Substitutions in a minibinder against a Characoidei immunoglobulin subtype domain-containing protein

Target sequence: MQILEPNFSTSSFDELYWKFNKNKIIIFDQEDVEKYGDFKDRMEFNKETCMLTLNNLKKTDSGLYEAIASADTDRSVAKYTLSVMVEAPVLTVYNSTDPCNITLTCRGHDLSITSTCYNETCEEKEVTSPGGVTLSLSVWDSIIICNHSNLVSWKQEYKTLTHLCADKDNLCHFP

Starting binder sequence: MSKNGKFTEEEAREIWQEIQEFKKKVEKGKVDRKELRELMLLVLEYFRNEDQPIARELYLQIMELLEKIREKAKQ

A model of the two together, with the target as the first chain:
């Protein structure tokens, strides 16, 4: 449960909006409350305080929440960054009998990527959960990068490929 | 690095400046692979230890630079 509270008197506006990452999720006109978005059934809004309460938090609830009091002009009356942090991913290199052919795994909570590399050239991959958590595997100049992220949290693990594939490491010797 | 193993704002600013200087070299076609690798490892180590907006921005800057190099190699 997360409680978000604006800093102002509730009588100073014609309408009050709560926004999530620039999208309106609550519109209150002093009488009625309209709820929008994927978490509308998990939101509670207090008409007297204009507090927003989020229940059963998910990683995709991470982001910027802003309350705007609107009358003749719009006034930002609350700004909160809610972070449901991702964990650092686990990047594993699997040995093989052929030093030019290796297997990588990148794991982040419920997500997993398996990739193979030949001569330090690896298949790059990305998976995204329905909850908006992304796991990606990138390769740059023999550096393997596993990135575990959502909208507000990024964690990485990296490894350098050892030059076990000696013929590949001496490319100027192989025209 | 700071005494608790994290980069300071000053260190982050210095890394940012190094990225901008390296971008200029890439625009001129002067790509030093050792310098690039060292810069990438520095940014990855900083980002690995920090989940702050500045760390994320440094990572995005280096990834943008790497994409430019990859595109230039296709030409």

The site on this immunoglobulin subtype domain-containing protein from Characoidei was a largely hydrophobic strand surface (W140, I143, I145, W154 and Y158), with polar Q156 and acidic D141 and E157. The 75-residue binder initially engaged it mainly through helices 2 and 3. All structures and binding effects were computed, not measured. Below, substituted residues belong to the binder and their contact partners to the target.

Variant 1 changed L to I at position 66 and E to K at position 67. L66 had rested on W140, which E67 only grazed. Predicted binding came out about equal to the starting design, which remained the current lead. I66 kept the contact and K67 made no lasting one, suggesting that either aliphatic residue suited W140.

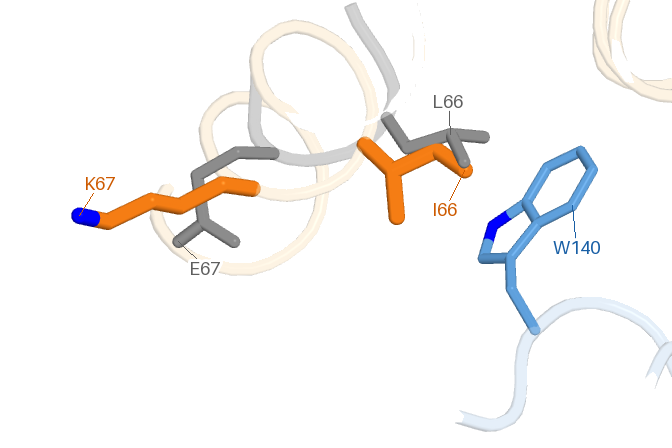
L to I at position 66 and E to K at position 67 near W140, with old side chains gray, new ones orange and target residues blue. In every panel, a dashed line is a polar contact in that particular model; only those that persist from model to model count as bonds in the text.

Variant 2 changed K to P at position 23 in helix 1 and F to Q at position 47 in helix 2. K23 had no stable partner, and F47 brushed Q156. Once both were made, the binder was predicted to grip more tightly and became the current lead. P23 met W140, and Q47 hydrogen-bonded to Q156, as a phenyl ring could not. The pose shifted, bringing binder E9 to target K59 and binder R13 to target W154 as helix 3 lost contacts. Recruiting helix 1 may have helped, though neither substitution was tested alone.

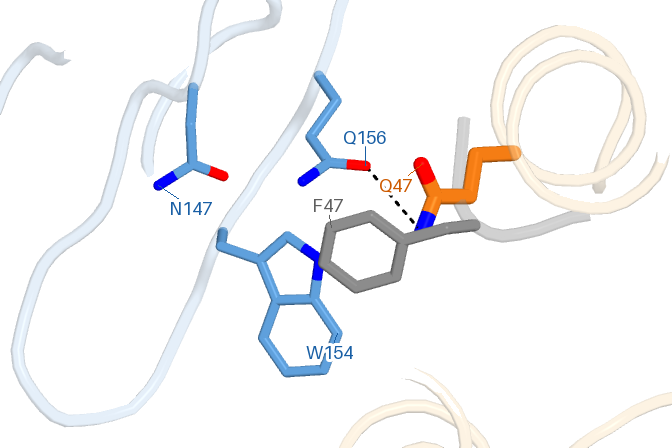
F to Q at position 47, with target N147, W154 and Q156.

Variant 3 changed L to Y at position 36 and R to Y at position 37, both in helix 2. L36 had touched W140, while R37 lay against I143 and held D141 by a salt bridge and a backbone hydrogen bond. This form was predicted to perform far worse than the current lead. It could not be placed reliably, perhaps because the rings crowded the site and removed a charge pair.

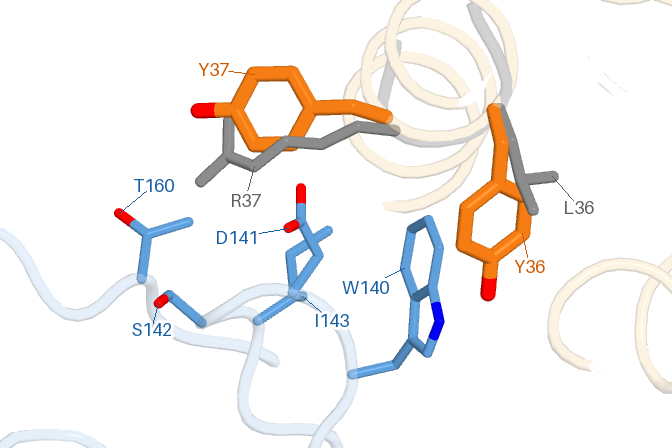
L to Y at position 36 and R to Y at position 37, overlaid on the earlier pose near target W140, D141 and I143.

Variant 4 changed E to K at position 9 and L to S at position 44. E9 had formed a salt bridge with K59, and L44, in helix 2, contacted I145, Q156 and Y158. The computed outcome was a large decline. No dependable pose emerged; lysine may have repelled K59, and serine may have left a hydrophobic patch uncovered.

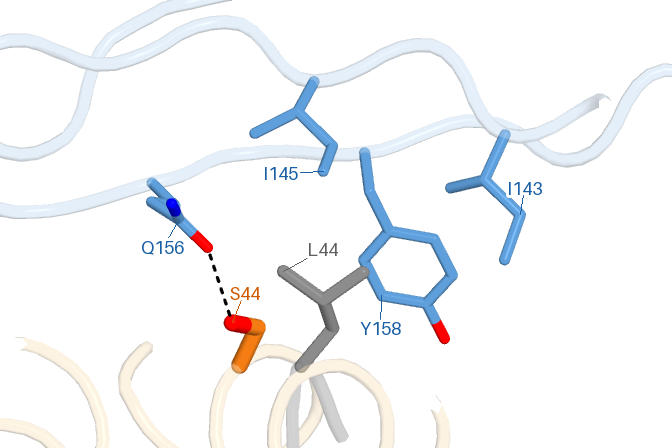
L to S at position 44, with target I145, Q156 and Y158.

Variant 5 changed R to D at position 13 and W to T at position 16, both in helix 1. R13 had lain against W154, and W16 against I145 and Q156. Predicted binding came out much weaker. D13 kept W154 and paired with K59 and K155, while binder E9 lost K59. T16 touched W154 and Q156 but not I145, suggesting that new salt bridges could not offset lost hydrophobic coverage.

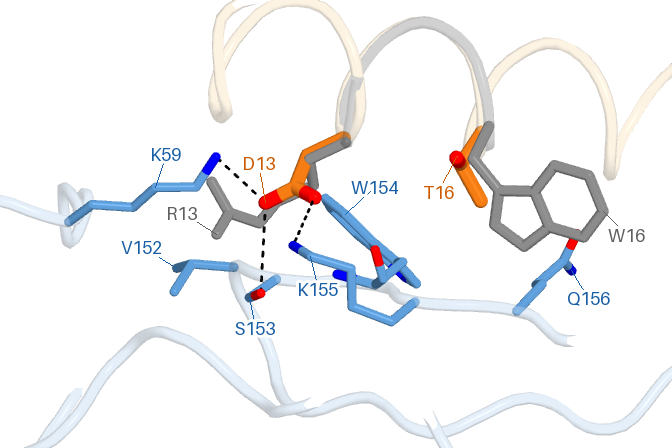
R to D at position 13 and W to T at position 16 near target K59, W154 and K155, with the old binder overlaid on the new pose.

Variant 6 changed L to E at position 44 and R to H at position 48. L44 had covered I145, Q156 and Y158, while R48 paired with E157 and held Y158 by packing and a backbone hydrogen bond. The binder was then expected to grip far more loosely. Its placement was uncertain, but a carboxylate would plausibly suit that hydrophobic patch poorly.

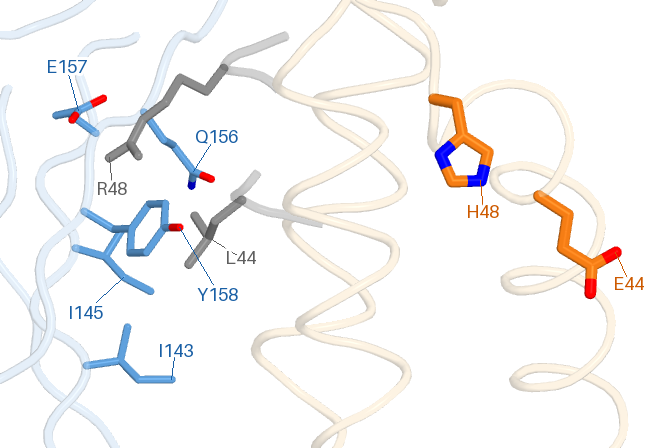
L to E at position 44 and R to H at position 48, overlaid on the earlier pose near target I145, E157 and Y158.

Variant 7 changed R to K at position 13 and R to N at position 33. R13 had touched W154, while R33, in helix 2, lay against W140 and paired with D141. This form performed worse in the predictions. K13 kept W154, but N33 offered D141 only a hydrogen bond, probably a poor replacement for a salt bridge. Binder P23 also lost W140, and Q47 its bond to Q156.

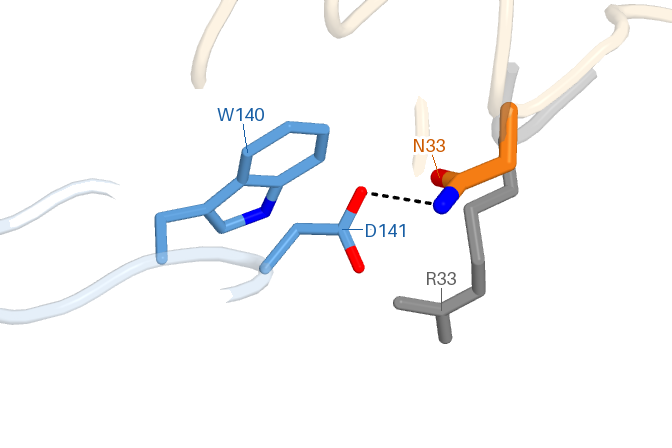
R to N at position 33, with target W140 and D141.

Variant 8 changed E to M at position 45 and R to M at position 48. Both helix 2 residues had hydrogen-bonded to Y158, and R48 also paired with E157. The modelled outcome was a steep decline. No pose was trustworthy, but methionine side chains could not be expected to replace those polar bonds.

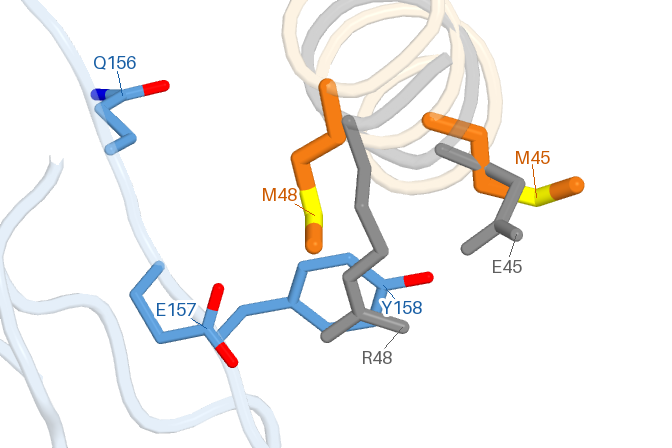
E to M at position 45 and R to M at position 48, with target E157 and Y158.

Variant 9 changed R to F at position 37 and M to Q at position 40. R37 had engaged D141 and I143, and M40 rested on W140. Predicted binding came out far weaker. The pose was unresolved; losing charge beside D141 and adding polarity beside W140 were both plausible causes.

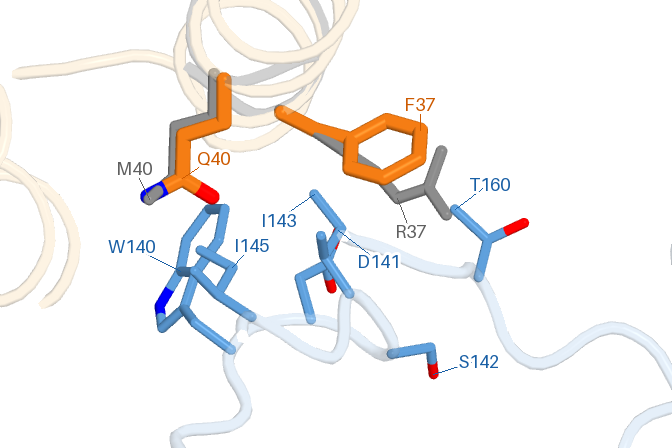
R to F at position 37 and M to Q at position 40, overlaid on the earlier pose near target W140, D141 and I143.

Variant 10 changed E to H at position 9 and R to L at position 37, replacing partners of target K59 and D141, respectively. The binder was then predicted to hold much more loosely. It found no convincing placement, possibly because both salt bridges were removed together.

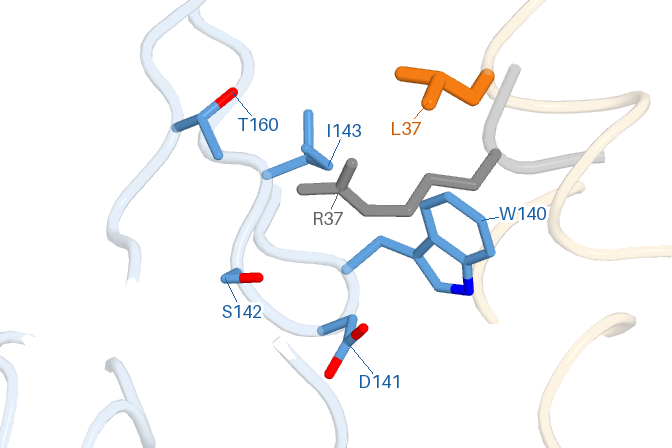
R to L at position 37, with target D141 and I143.

Variant 11 changed E to P at position 9 and L to F at position 44. E9 had paired with K59, and L44 contacted I145, Q156 and Y158. This form was computed to perform far worse. P9 touched V152 instead, and F44 kept leucine's partners. Binder V43 and Q47 reached W154, but L41 lost I143 and E45 its bond to Y158. The larger ring may have displaced its neighbours, compounding the lost charge pair.

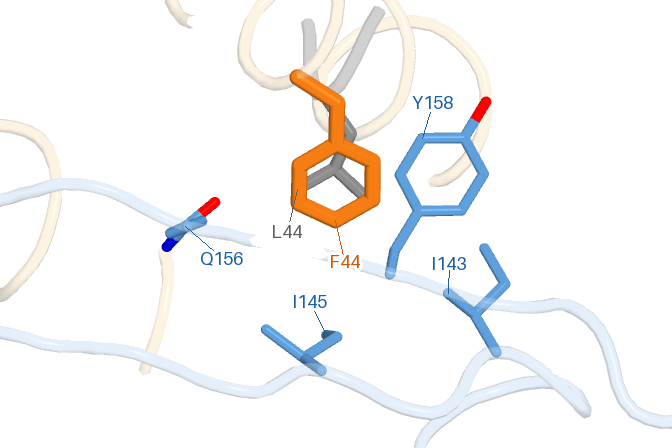
L to F at position 44, with target I143, I145 and Y158.

Variant 12 changed R to I at position 37 and R to K at position 48. These arginines had paired with D141 and E157 and bonded to the target backbone. The predicted outcome was a large decline. I37 and K48 merely touched D141 and Y158, respectively. Contacts gained by helix 1 apparently could not replace arginine's reach and hydrogen bonding.

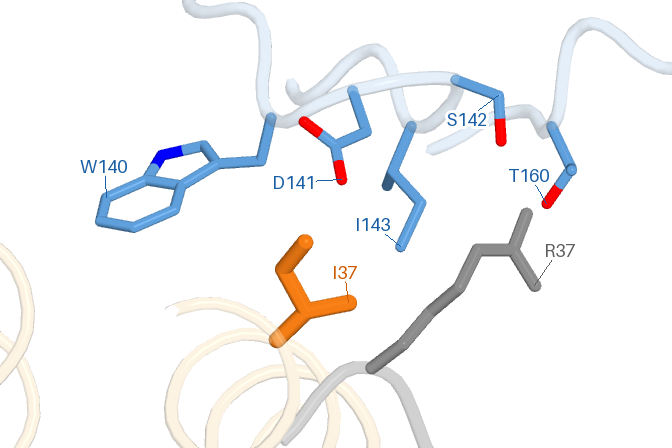
R to I at position 37, with target D141 and I143.

Variant 13 changed E to V at position 9 and R to K at position 13, where the old residues had met K59 and W154, respectively. Modelled binding came out weaker. Both partners stayed in contact, but the K59 salt bridge and binder Q47's bond to Q156 disappeared, and either loss may have contributed.

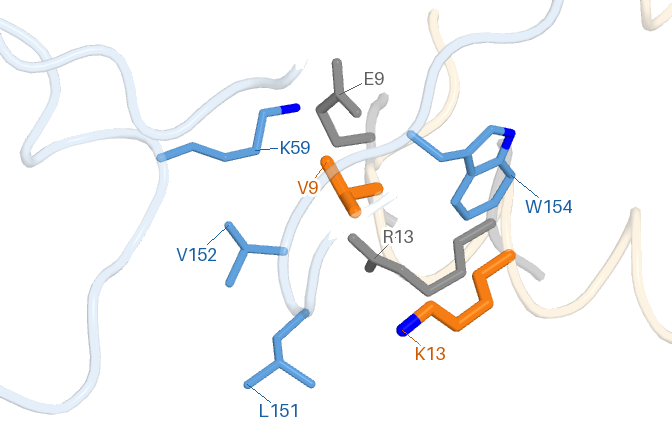
E to V at position 9 and R to K at position 13, with target K59 and W154.

Variant 14 changed Q to P at position 47 and R to K at position 48. Q47 had bonded to Q156, and R48 to E157 and Y158. The binder was then expected to grip more loosely. P47 only touched Q156, and K48 had no lasting partner. The pose shifted from helix 1 contacts toward helix 3, perhaps because polar anchors were lost or proline distorted helix 2.

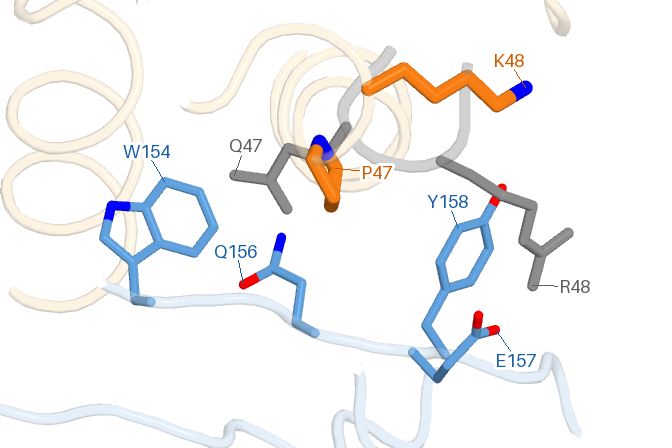
Q to P at position 47 and R to K at position 48, with target Q156, E157 and Y158.

Variant 15 changed A to M at positions 12 and 73. A12, in helix 1, had touched W154, whereas A73, in helix 3, had no stable partner. This form was predicted to perform better and became the current lead. M12 kept W154, which binder W16 and Q47 now also contacted. Fuller enclosure of that ring was a likely reason, although M73, still without a partner, might have contributed indirectly.

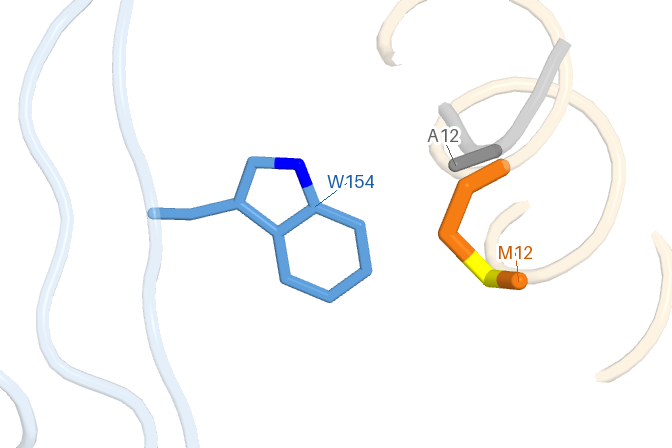
A to M at position 12, with target W154.

Variant 16 changed P to K at position 23 and Q to M at position 47. P23 had met W140, while Q47 touched W154 and bonded to Q156. The computed outcome was a sharp decline. K23 disengaged, M47 only touched Q156, and the pose shifted, restoring helix 3 contacts while binder M12 and R13 left W154. The replaced pair therefore seemed to support engagement through helix 1.

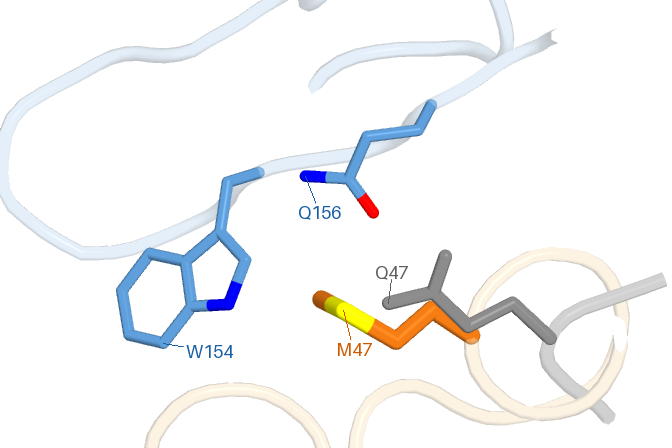
Q to M at position 47, with target W154 and Q156.

Variant 17 changed R to F at position 33 and E to Q at position 45. R33 had engaged W140 and D141, and E45 had hydrogen-bonded to Y158. Predicted binding came out much weaker. F33 made no lasting contact, Q45 only grazed Y158, and binder Q47 lost W154, suggesting that one or both charges mattered.

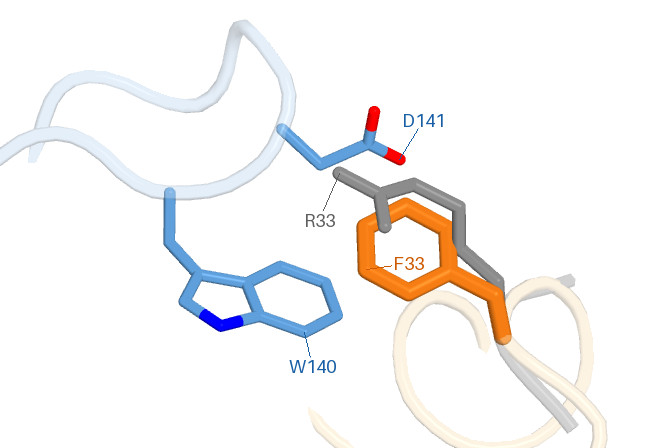
R to F at position 33, with target W140 and D141.

The best design overall was variant 15, predicted to bind far better than the start, with a confidently modelled interface. It carried K to P at position 23, F to Q at position 47, and A to M at positions 12 and 73.

Final binder sequence: MSKNGKFTEEEMREIWQEIQEFPKKVEKGKVDRKELRELMLLVLEYQRNEDQPIARELYLQIMELLEKIREKMKQ

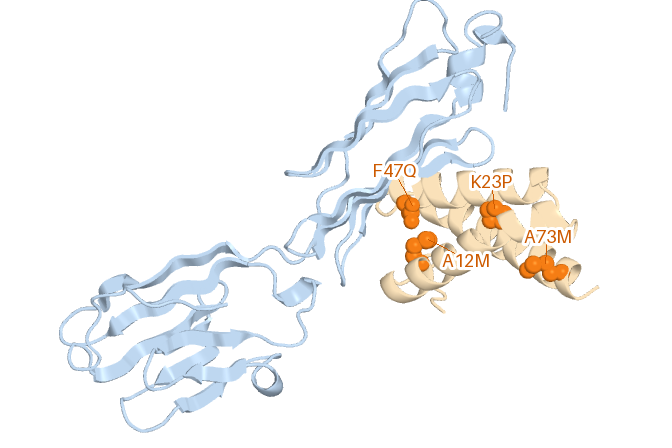
The final complex, with the target pale blue, the binder pale orange and side chains differing from the start as orange spheres.

The predictions favored a hydrophobic centre on helices 1 and 2: binder W16, L41 and L44 over target I143, I145 and Y158, binder P23, L36 and M40 against target W140, and binder M12 and R13 against target W154. Around it they favored matched polar groups, namely arginines at 33 and 37 for D141, arginine at 48 for E157, glutamates at 9 for K59 and 45 for Y158, and glutamine at 47 for Q156. Because substitutions came in pairs, individual preferences remained inferences. The predictions disfavored variants that removed these charges, substituted lysine at 13 or 48, shrank W16, or put a small, charged or aromatic residue at 44.